Changing a nanobody against a DUF4286 protein

A glycine in the middle of a helical face is the most distinctive residue of this site, leaving an opening beside two leucines, with acidic residues and a glutamine-bearing loop nearby. The target is a DUF4286 domain-containing protein from a Flammeovirgaceae bacterium.

Target sequence: MFVYNITFNVEPPIESEWLKWMKNEHILDILGTQHFTEYRILRLINEHPDASGTTYAVQFTATNIVHVQQYLSNQGTILQNELRAKFGEKVLSFTTLLEEI

Starting nanobody: QVQLQESGGGLVQAGGSLRLSCAASGYTLSKGLVGWYRQAPGKEREFVAAINSLGGTTYADSVKGRFTISRDNAKNTVYLQMNSLKPEDTAVYYCAAYVFTPGPVRYWGQGTQVTVSS

In silico complex, binder last:
Amino acid sequence: MFVYNITFNVEPPIESEWLKWMKNEHILDILGTQHFTEYRILRLINEHPDASGTTYAVQFTATNIVHVQQYLSNQGTILQNELRAKFGEKVLSFTTLLEEI
Amino acid sequence: QVQLQESGGGLVQAGGSLRLSCAASGYTLSKGLVGWYRQAPGKEREFVAAINSLGGTTYADSVKGRFTISRDNAKNTVYLQMNSLKPEDTAVYYCAAYVFTPGPVRYWGQGTQVTVSS
Repeated sequence: MFVYNITFNVEPPIESEWLKWMKNEHILDILGTQHFTEYRILRLINEHPDASGTTYAVQFTATNIVHVQQYLSNQGTILQNELRAKFGEKVLSFTTLLEEI
Repeated sequence: QVQLQESGGGLVQAGGSLRLSCAASGYTLSKGLVGWYRQAPGKEREFVAAINSLGGTTYADSVKGRFTISRDNAKNTVYLQMNSLKPEDTAVYYCAAYVFTPGPVRYWGQGTQVTVSS
């Protein structure tokens, strides 16, 4: 199994709106690309004392790496642009690709 | 021309069960993501459950263990089996189908009323 992991840093004033949007819209849009079978959302609880926002990990499970590659080559850019259009610099993100061993 | 029609709503006592159906035309439900959302009076529409073409199912925390989404490919129909219903499940339930052109577009049904009496 492979995990497409996105780490988000979310500014406090928009955190509630971002979380609602993620759970009701964006995560479902990503699942709608038909590349992932499950998702998980996790909040970082041992945050650095100087952190300016809340850190979340949103993880999507794929049965093989080709699904992740196809997502990133097709609808992934469109969905990332929708996130940036809605929240701009108030939400920062970076991606890691993981394999379950 | 994607068209979705929900059915199976109604009035039920708390603890009871209902099965909602979503039938589609102009869209093959087995090839895309299909979801159920609900909207109670004075509340925003919220996600309930979804099934994708890979058989992956996802549920809102408030319904896990009580609701089951399934698909009948021969009938081009998705079902939401709702068990152990509570008054807080009272809402209009909407079926949604997801299409990318080139961004995500959701097609919505008309909705079916579910009322759970205490």

All structures and binding effects here are computed rather than measured, so they may be mistaken. Numbering runs sequentially along each chain, not by an antibody scheme. Every change is in the binder, and each design is compared with the baseline, the best design so far.

Design 1. Changing phenylalanine 100 to tyrosine, in CDR3, weakens predicted binding. The original ring lies against target Gly32, Thr33, Gln75 and Leu79. The added hydroxyl may be awkward to accommodate here, but the variant has no reliable pose to show why. The start remains the baseline.

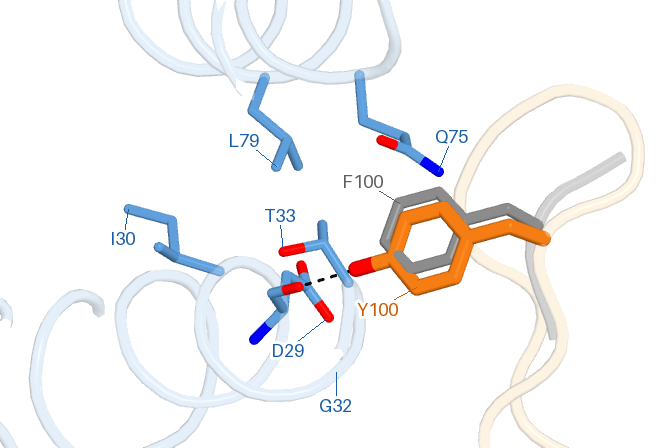
Phenylalanine 100 to tyrosine near target Gly32, Thr33, Gln75 and Leu79, with the old side chain gray, the new one orange and target residues blue. The close-ups each come from a single predicted structure, whose polar contacts are dashed; the text counts only contacts that most of the models share.

Design 2. With arginine 106 to alanine, also in CDR3, predicted affinity decreases sharply. The arginine forms a salt bridge with target Asp29, rests against Glu25 and hydrogen-bonds to its backbone. Alanine lacks both the reach and the charge, which probably explains the loss, though its pose is uncertain.

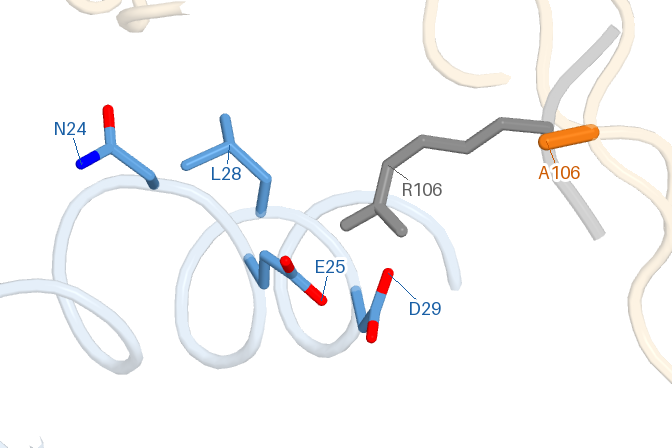
Arginine 106 to alanine, laid onto the earlier pose, near target Glu25 and Asp29.

Design 3. Leucine 33 to lysine in CDR1, with proline 104 to arginine and arginine 106 to proline in CDR3, sends computed binding far down. In the baseline, Leu33 covers target Leu28 and Gly32, and Pro104 meets target Asp29, Leu79 and Glu82. No dependable pose emerges; putting charge on a nonpolar patch and removing the Arg106 salt bridge could both hurt.

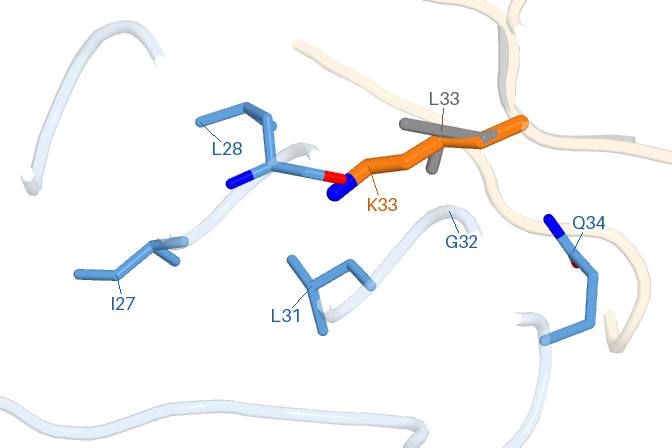
Leucine 33 to lysine, laid onto the earlier pose, near target Leu28, Leu31 and Gly32.

Design 4. After serine 53 to alanine in CDR2, predicted affinity increases. The hydroxyl's hydrogen bond to target Gln34 disappears, but the backbone bond and packing remain, and binder Asn52 gains a bond to the backbone of target Leu31. The hydroxyl seems dispensable, perhaps barely repaying the cost of shedding water. This becomes the baseline.

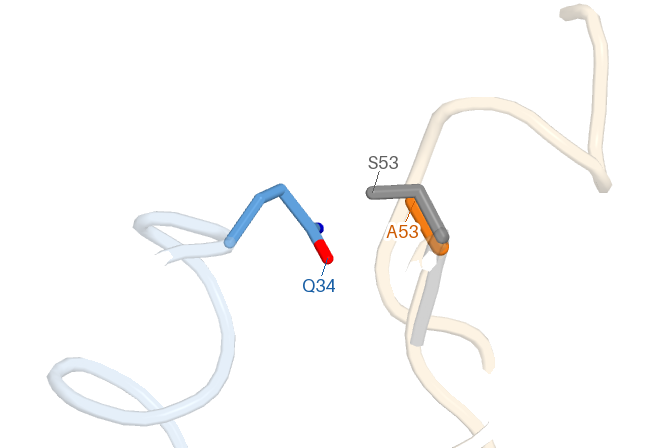
Serine 53 to alanine beside target Gln34.

Design 5. The modelled interaction gets weaker with leucine 33 to phenylalanine. The ring adds target Leu31 and Gln34 to leucine's contacts, and the backbone of binder Lys31 bonds to Gln34. However, binder Ala53 and Leu54 stop packing against Gln34, and Asn52 loses its new bond. The CDR1 gain apparently comes at CDR2's expense.

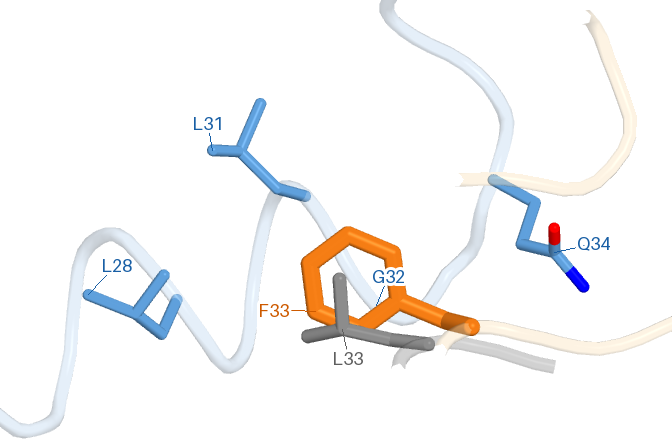
Leucine 33 to phenylalanine among target Leu28, Leu31, Gly32 and Gln34.

Design 6. Combining alanine 53 to glutamate and leucine 54 to histidine in CDR2 with glycine 103 to lysine in CDR3 makes predicted binding much weaker. Ala53 and Leu54 normally line the target from Gln34 to Thr37, while Gly103 grazes target Ile78. Larger or more polar groups may fit poorly, but the pose is too uncertain to identify a cause.

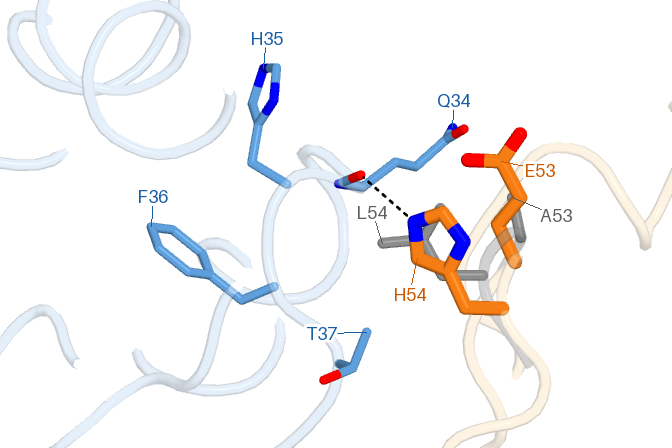
Leucine 54 to histidine and alanine 53 to glutamate near target Gln34, His35, Phe36 and Thr37.

Design 7. Glycine 32 to lysine in CDR1, asparagine 52 to tyrosine in CDR2 and alanine 53 to histidine together give a large drop in predicted affinity. Tyr52 trades hydrogen bonds to the backbone of target Leu31 and Phe36 for packing on Leu31 and Tyr39. His53 still bonds to target Gln34, which Lys32 hardly reaches. Binder Phe47 loses its bond to target Asn24, and Leu54 leaves Gln34 and His35, suggesting that the bulk shifts the fit.

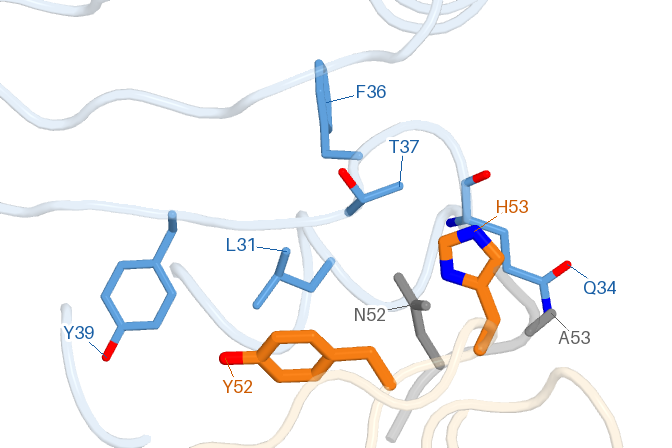
Asparagine 52 to tyrosine and alanine 53 to histidine near target Leu31, Gln34, Phe36 and Tyr39.

Design 8. Carrying glycine 32 to aspartate, leucine 54 to tyrosine and arginine 106 to tyrosine, this design is expected to be a far weaker binder. It cannot be placed with confidence. Tyrosine cannot replace the salt bridge to target Asp29, though the changes facing the target's Gln34 loop may also contribute.

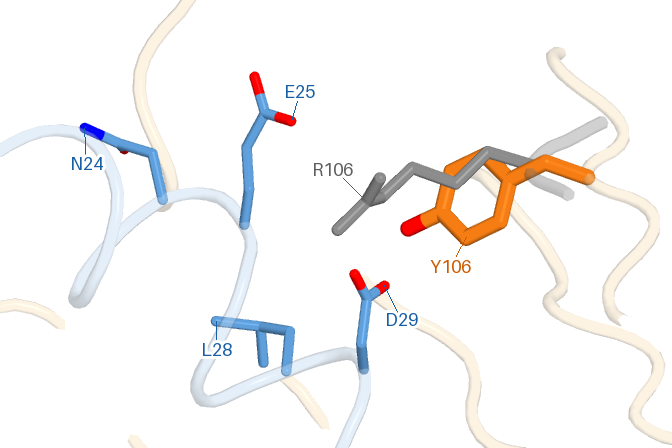
Arginine 106 to tyrosine, laid onto the earlier pose, near target Glu25 and Asp29.

Design 9. Computed binding goes down steeply with leucine 33 to valine, leucine 54 to isoleucine and, in CDR2, threonine 58 to serine. Shorter side chains might lose touch with target Leu28 at position 33 and target Tyr39 at position 58, while isoleucine branches closer to the backbone. Without a trustworthy pose, these remain guesses.

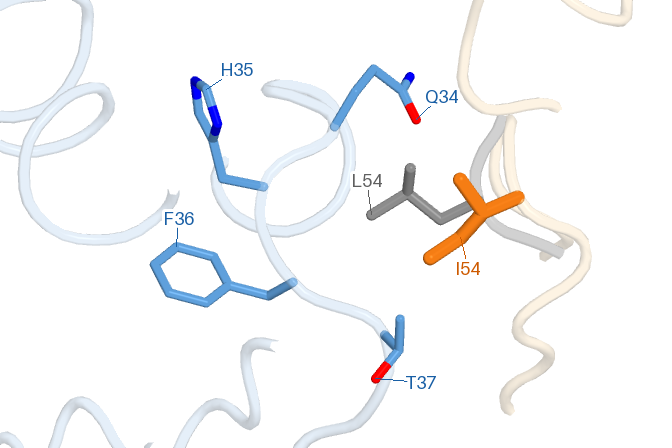
Leucine 54 to isoleucine, laid onto the earlier pose, beside target Gln34, His35, Phe36 and Thr37.

Design 10. Leucine 33 to isoleucine, asparagine 52 to glycine and phenylalanine 100 to valine leave the modelled interaction much weaker. The binding geometry is unresolved. Both side chains covering target Gly32 are altered, and glycine cannot supply asparagine's side-chain hydrogen bonds, so several losses may add up.

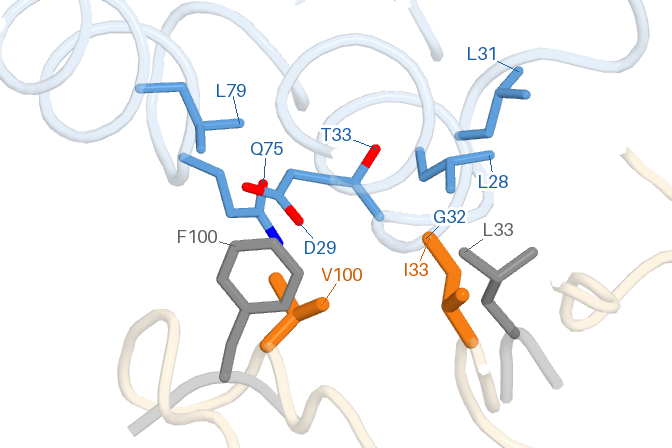
Phenylalanine 100 to valine and leucine 33 to isoleucine near target Leu28, Gly32, Gln75 and Leu79.

Design 11. For leucine 33 to isoleucine, leucine 54 to isoleucine and arginine 106 to proline, predicted affinity decreases greatly. No convincing pose is found. Losing the charge opposite target Asp29 could be enough, so this says little about either isoleucine.

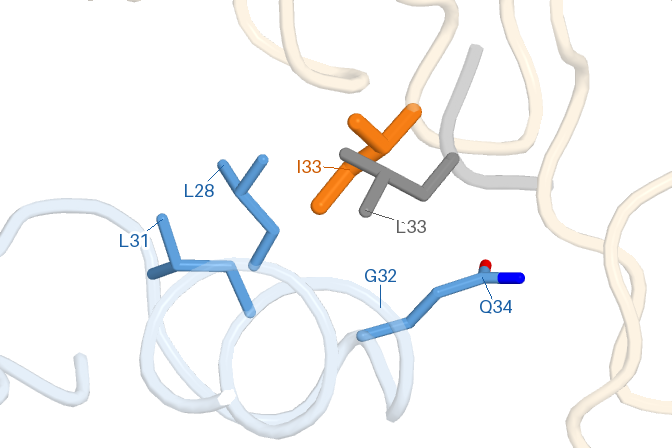
Leucine 33 to isoleucine near target Leu28, Leu31, Gly32 and Gln34.

Design 12. On its own, leucine 33 to arginine makes predicted binding far weaker. The pose is unreliable, but burying a charge against target Leu28 and Gly32 is a plausible penalty, even with Asp29 nearby. Design 4 is still the baseline.

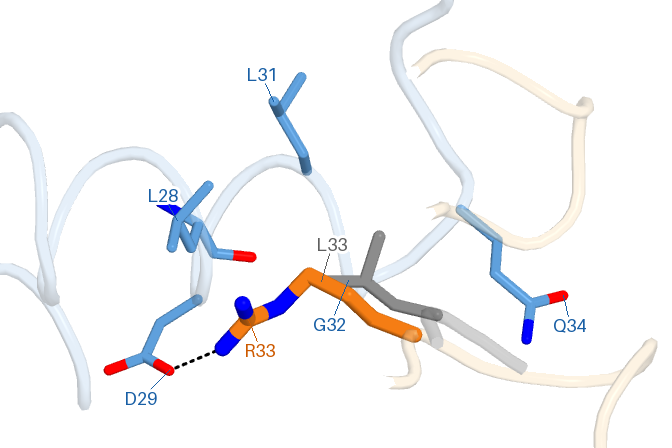
Leucine 33 to arginine near target Leu28, Asp29 and Gly32.

Design 13. With leucine 33 to phenylalanine, threonine 58 to phenylalanine and phenylalanine 100 to tyrosine, computed binding goes up substantially. Phe33 covers target Leu28, Leu31 and Gly32. Phe58 reaches target Leu31, Thr37 and Glu38 as well as threonine's partner, Tyr39. Tyr100 gives up target Leu79 but hydrogen-bonds to the Asp29 backbone. The backbones of binder Lys31 and Gly32 bond to target Gln34, although Asn52 loses its Leu31 bond.

Phe33 and Tyr100 each lowered predicted affinity alone, so their value seems to depend on their surroundings; Phe58 is not isolated. All three enter the baseline.

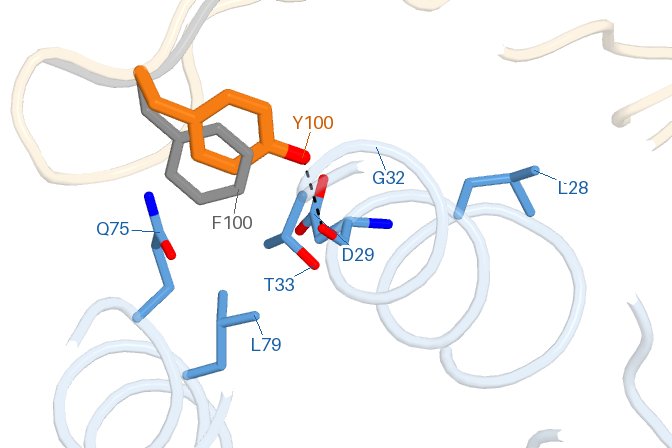
Phenylalanine 100 to tyrosine near target Asp29, Gly32, Thr33 and Gln75.

Design 14. Lysine 31 to threonine and glycine 32 to tyrosine in CDR1, plus glycine 56 to isoleucine in CDR2, yield stronger predicted binding. Thr31 keeps the backbone bond to target Gln34, while Tyr32 loses glycine's. Ile56 packs against target Thr37, which glycine only brushed, and binder Phe33 and Asn52 settle against Gln34. The added packing may outweigh the loss of Asn52's bond to target Phe36 and Leu54's contacts with Gln34 and His35. The baseline takes all three changes.

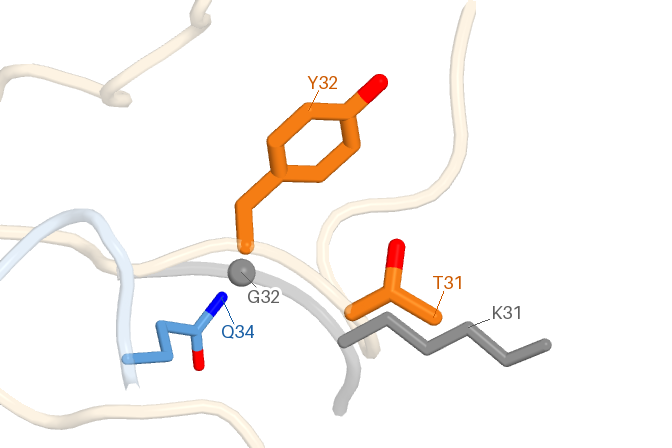
Lysine 31 to threonine and glycine 32 to tyrosine beside target Gln34.

Design 15. Predicted affinity decreases markedly with threonine 31 to proline, phenylalanine 33 to valine and phenylalanine 58 to histidine. No pose is well supported. Proline restricts a backbone that bonds to target Gln34, and both rings on target Leu31 give way to smaller or more polar groups, any of which might matter.

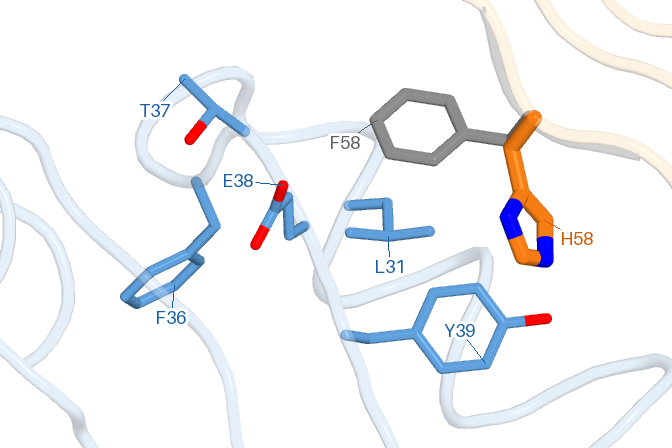
Phenylalanine 58 to histidine, laid onto the earlier pose, near target Leu31, Thr37 and Tyr39.

Design 16. Reverting phenylalanine 33 to leucine makes the modelled interaction far weaker. Leucine keeps target Leu31 and Gly32 but misses Leu28 and Gln34. Binder Tyr100 and Arg106 also lose hydrogen bonds to the backbone of target Thr33 and Glu25, respectively. In contrast to design 5, the ring now seems to support the surrounding interface.

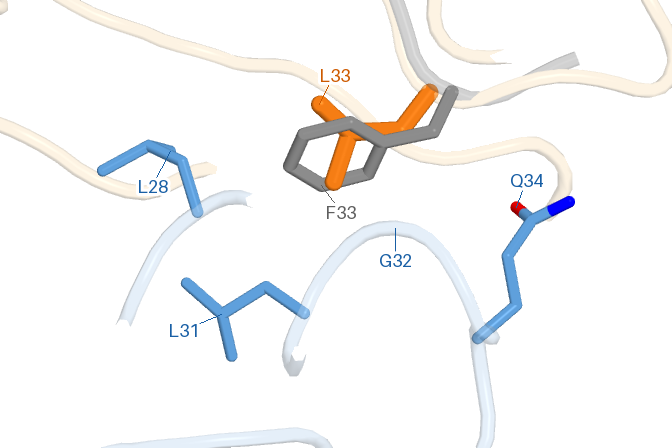
Phenylalanine 33 to leucine among target Leu28, Leu31, Gly32 and Gln34.

Design 17. Tyrosine 32 to alanine, alanine 53 to leucine and glycine 103 to proline produce what is expected to be a much weaker binder. Position 32 still only skims target Gln34, and Leu53 adds packing there. But Pro103 has no stable contact, binder Pro102 leaves target Ile78, and Tyr100 loses its bond to target Thr33. Proline may distort CDR3, though the three effects cannot be separated.

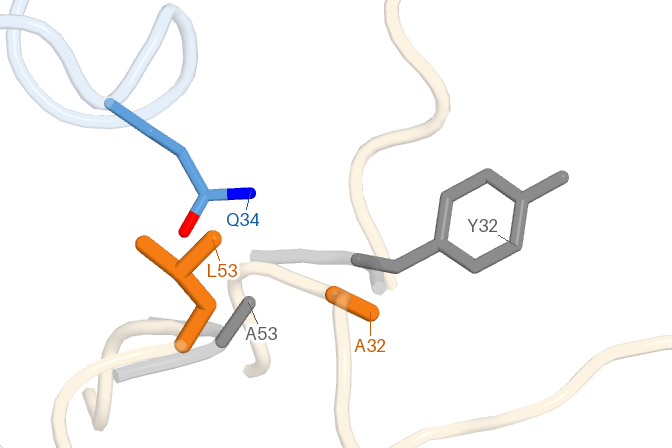
Alanine 53 to leucine and tyrosine 32 to alanine beside target Gln34.

Design 14 is the best overall, with a confidently modelled interface and far stronger predicted binding than the start. It carries Thr31, Tyr32, Phe33, Ala53, Ile56, Phe58 and Tyr100.

Final nanobody: QVQLQESGGGLVQAGGSLRLSCAASGYTLSTYFVGWYRQAPGKEREFVAAINALGITFYADSVKGRFTISRDNAKNTVYLQMNSLKPEDTAVYYCAAYVYTPGPVRYWGQGTQVTVSS

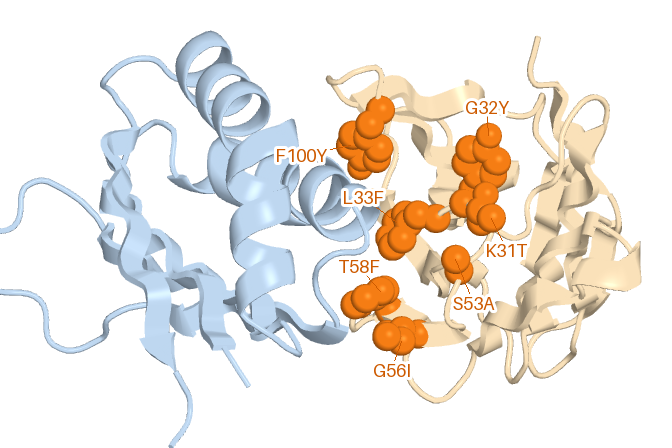
The final complex, with the target pale blue, the binder pale orange and side chains that differ from the start as orange spheres.

The predictions favor aromatic cover over target Leu28, Leu31 and Gly32, supplied by binder Phe33, Phe58 and Tyr100 as a set, alongside Tyr98 and framework Phe47. They favor arginine at binder position 106, facing target Glu25 and Asp29. Target Gln34 is held through the binder's backbone at positions 31 and 53, with alanine preferred to serine at 53, and Ile56 offers nonpolar packing against target Thr37.

Avoid charge at binder position 33, losing Arg106, or shrinking Phe33 once the other rings are in place. Bulky residues at 52 and 53 and proline at 103 also look unfavorable, though that evidence comes only from combined changes.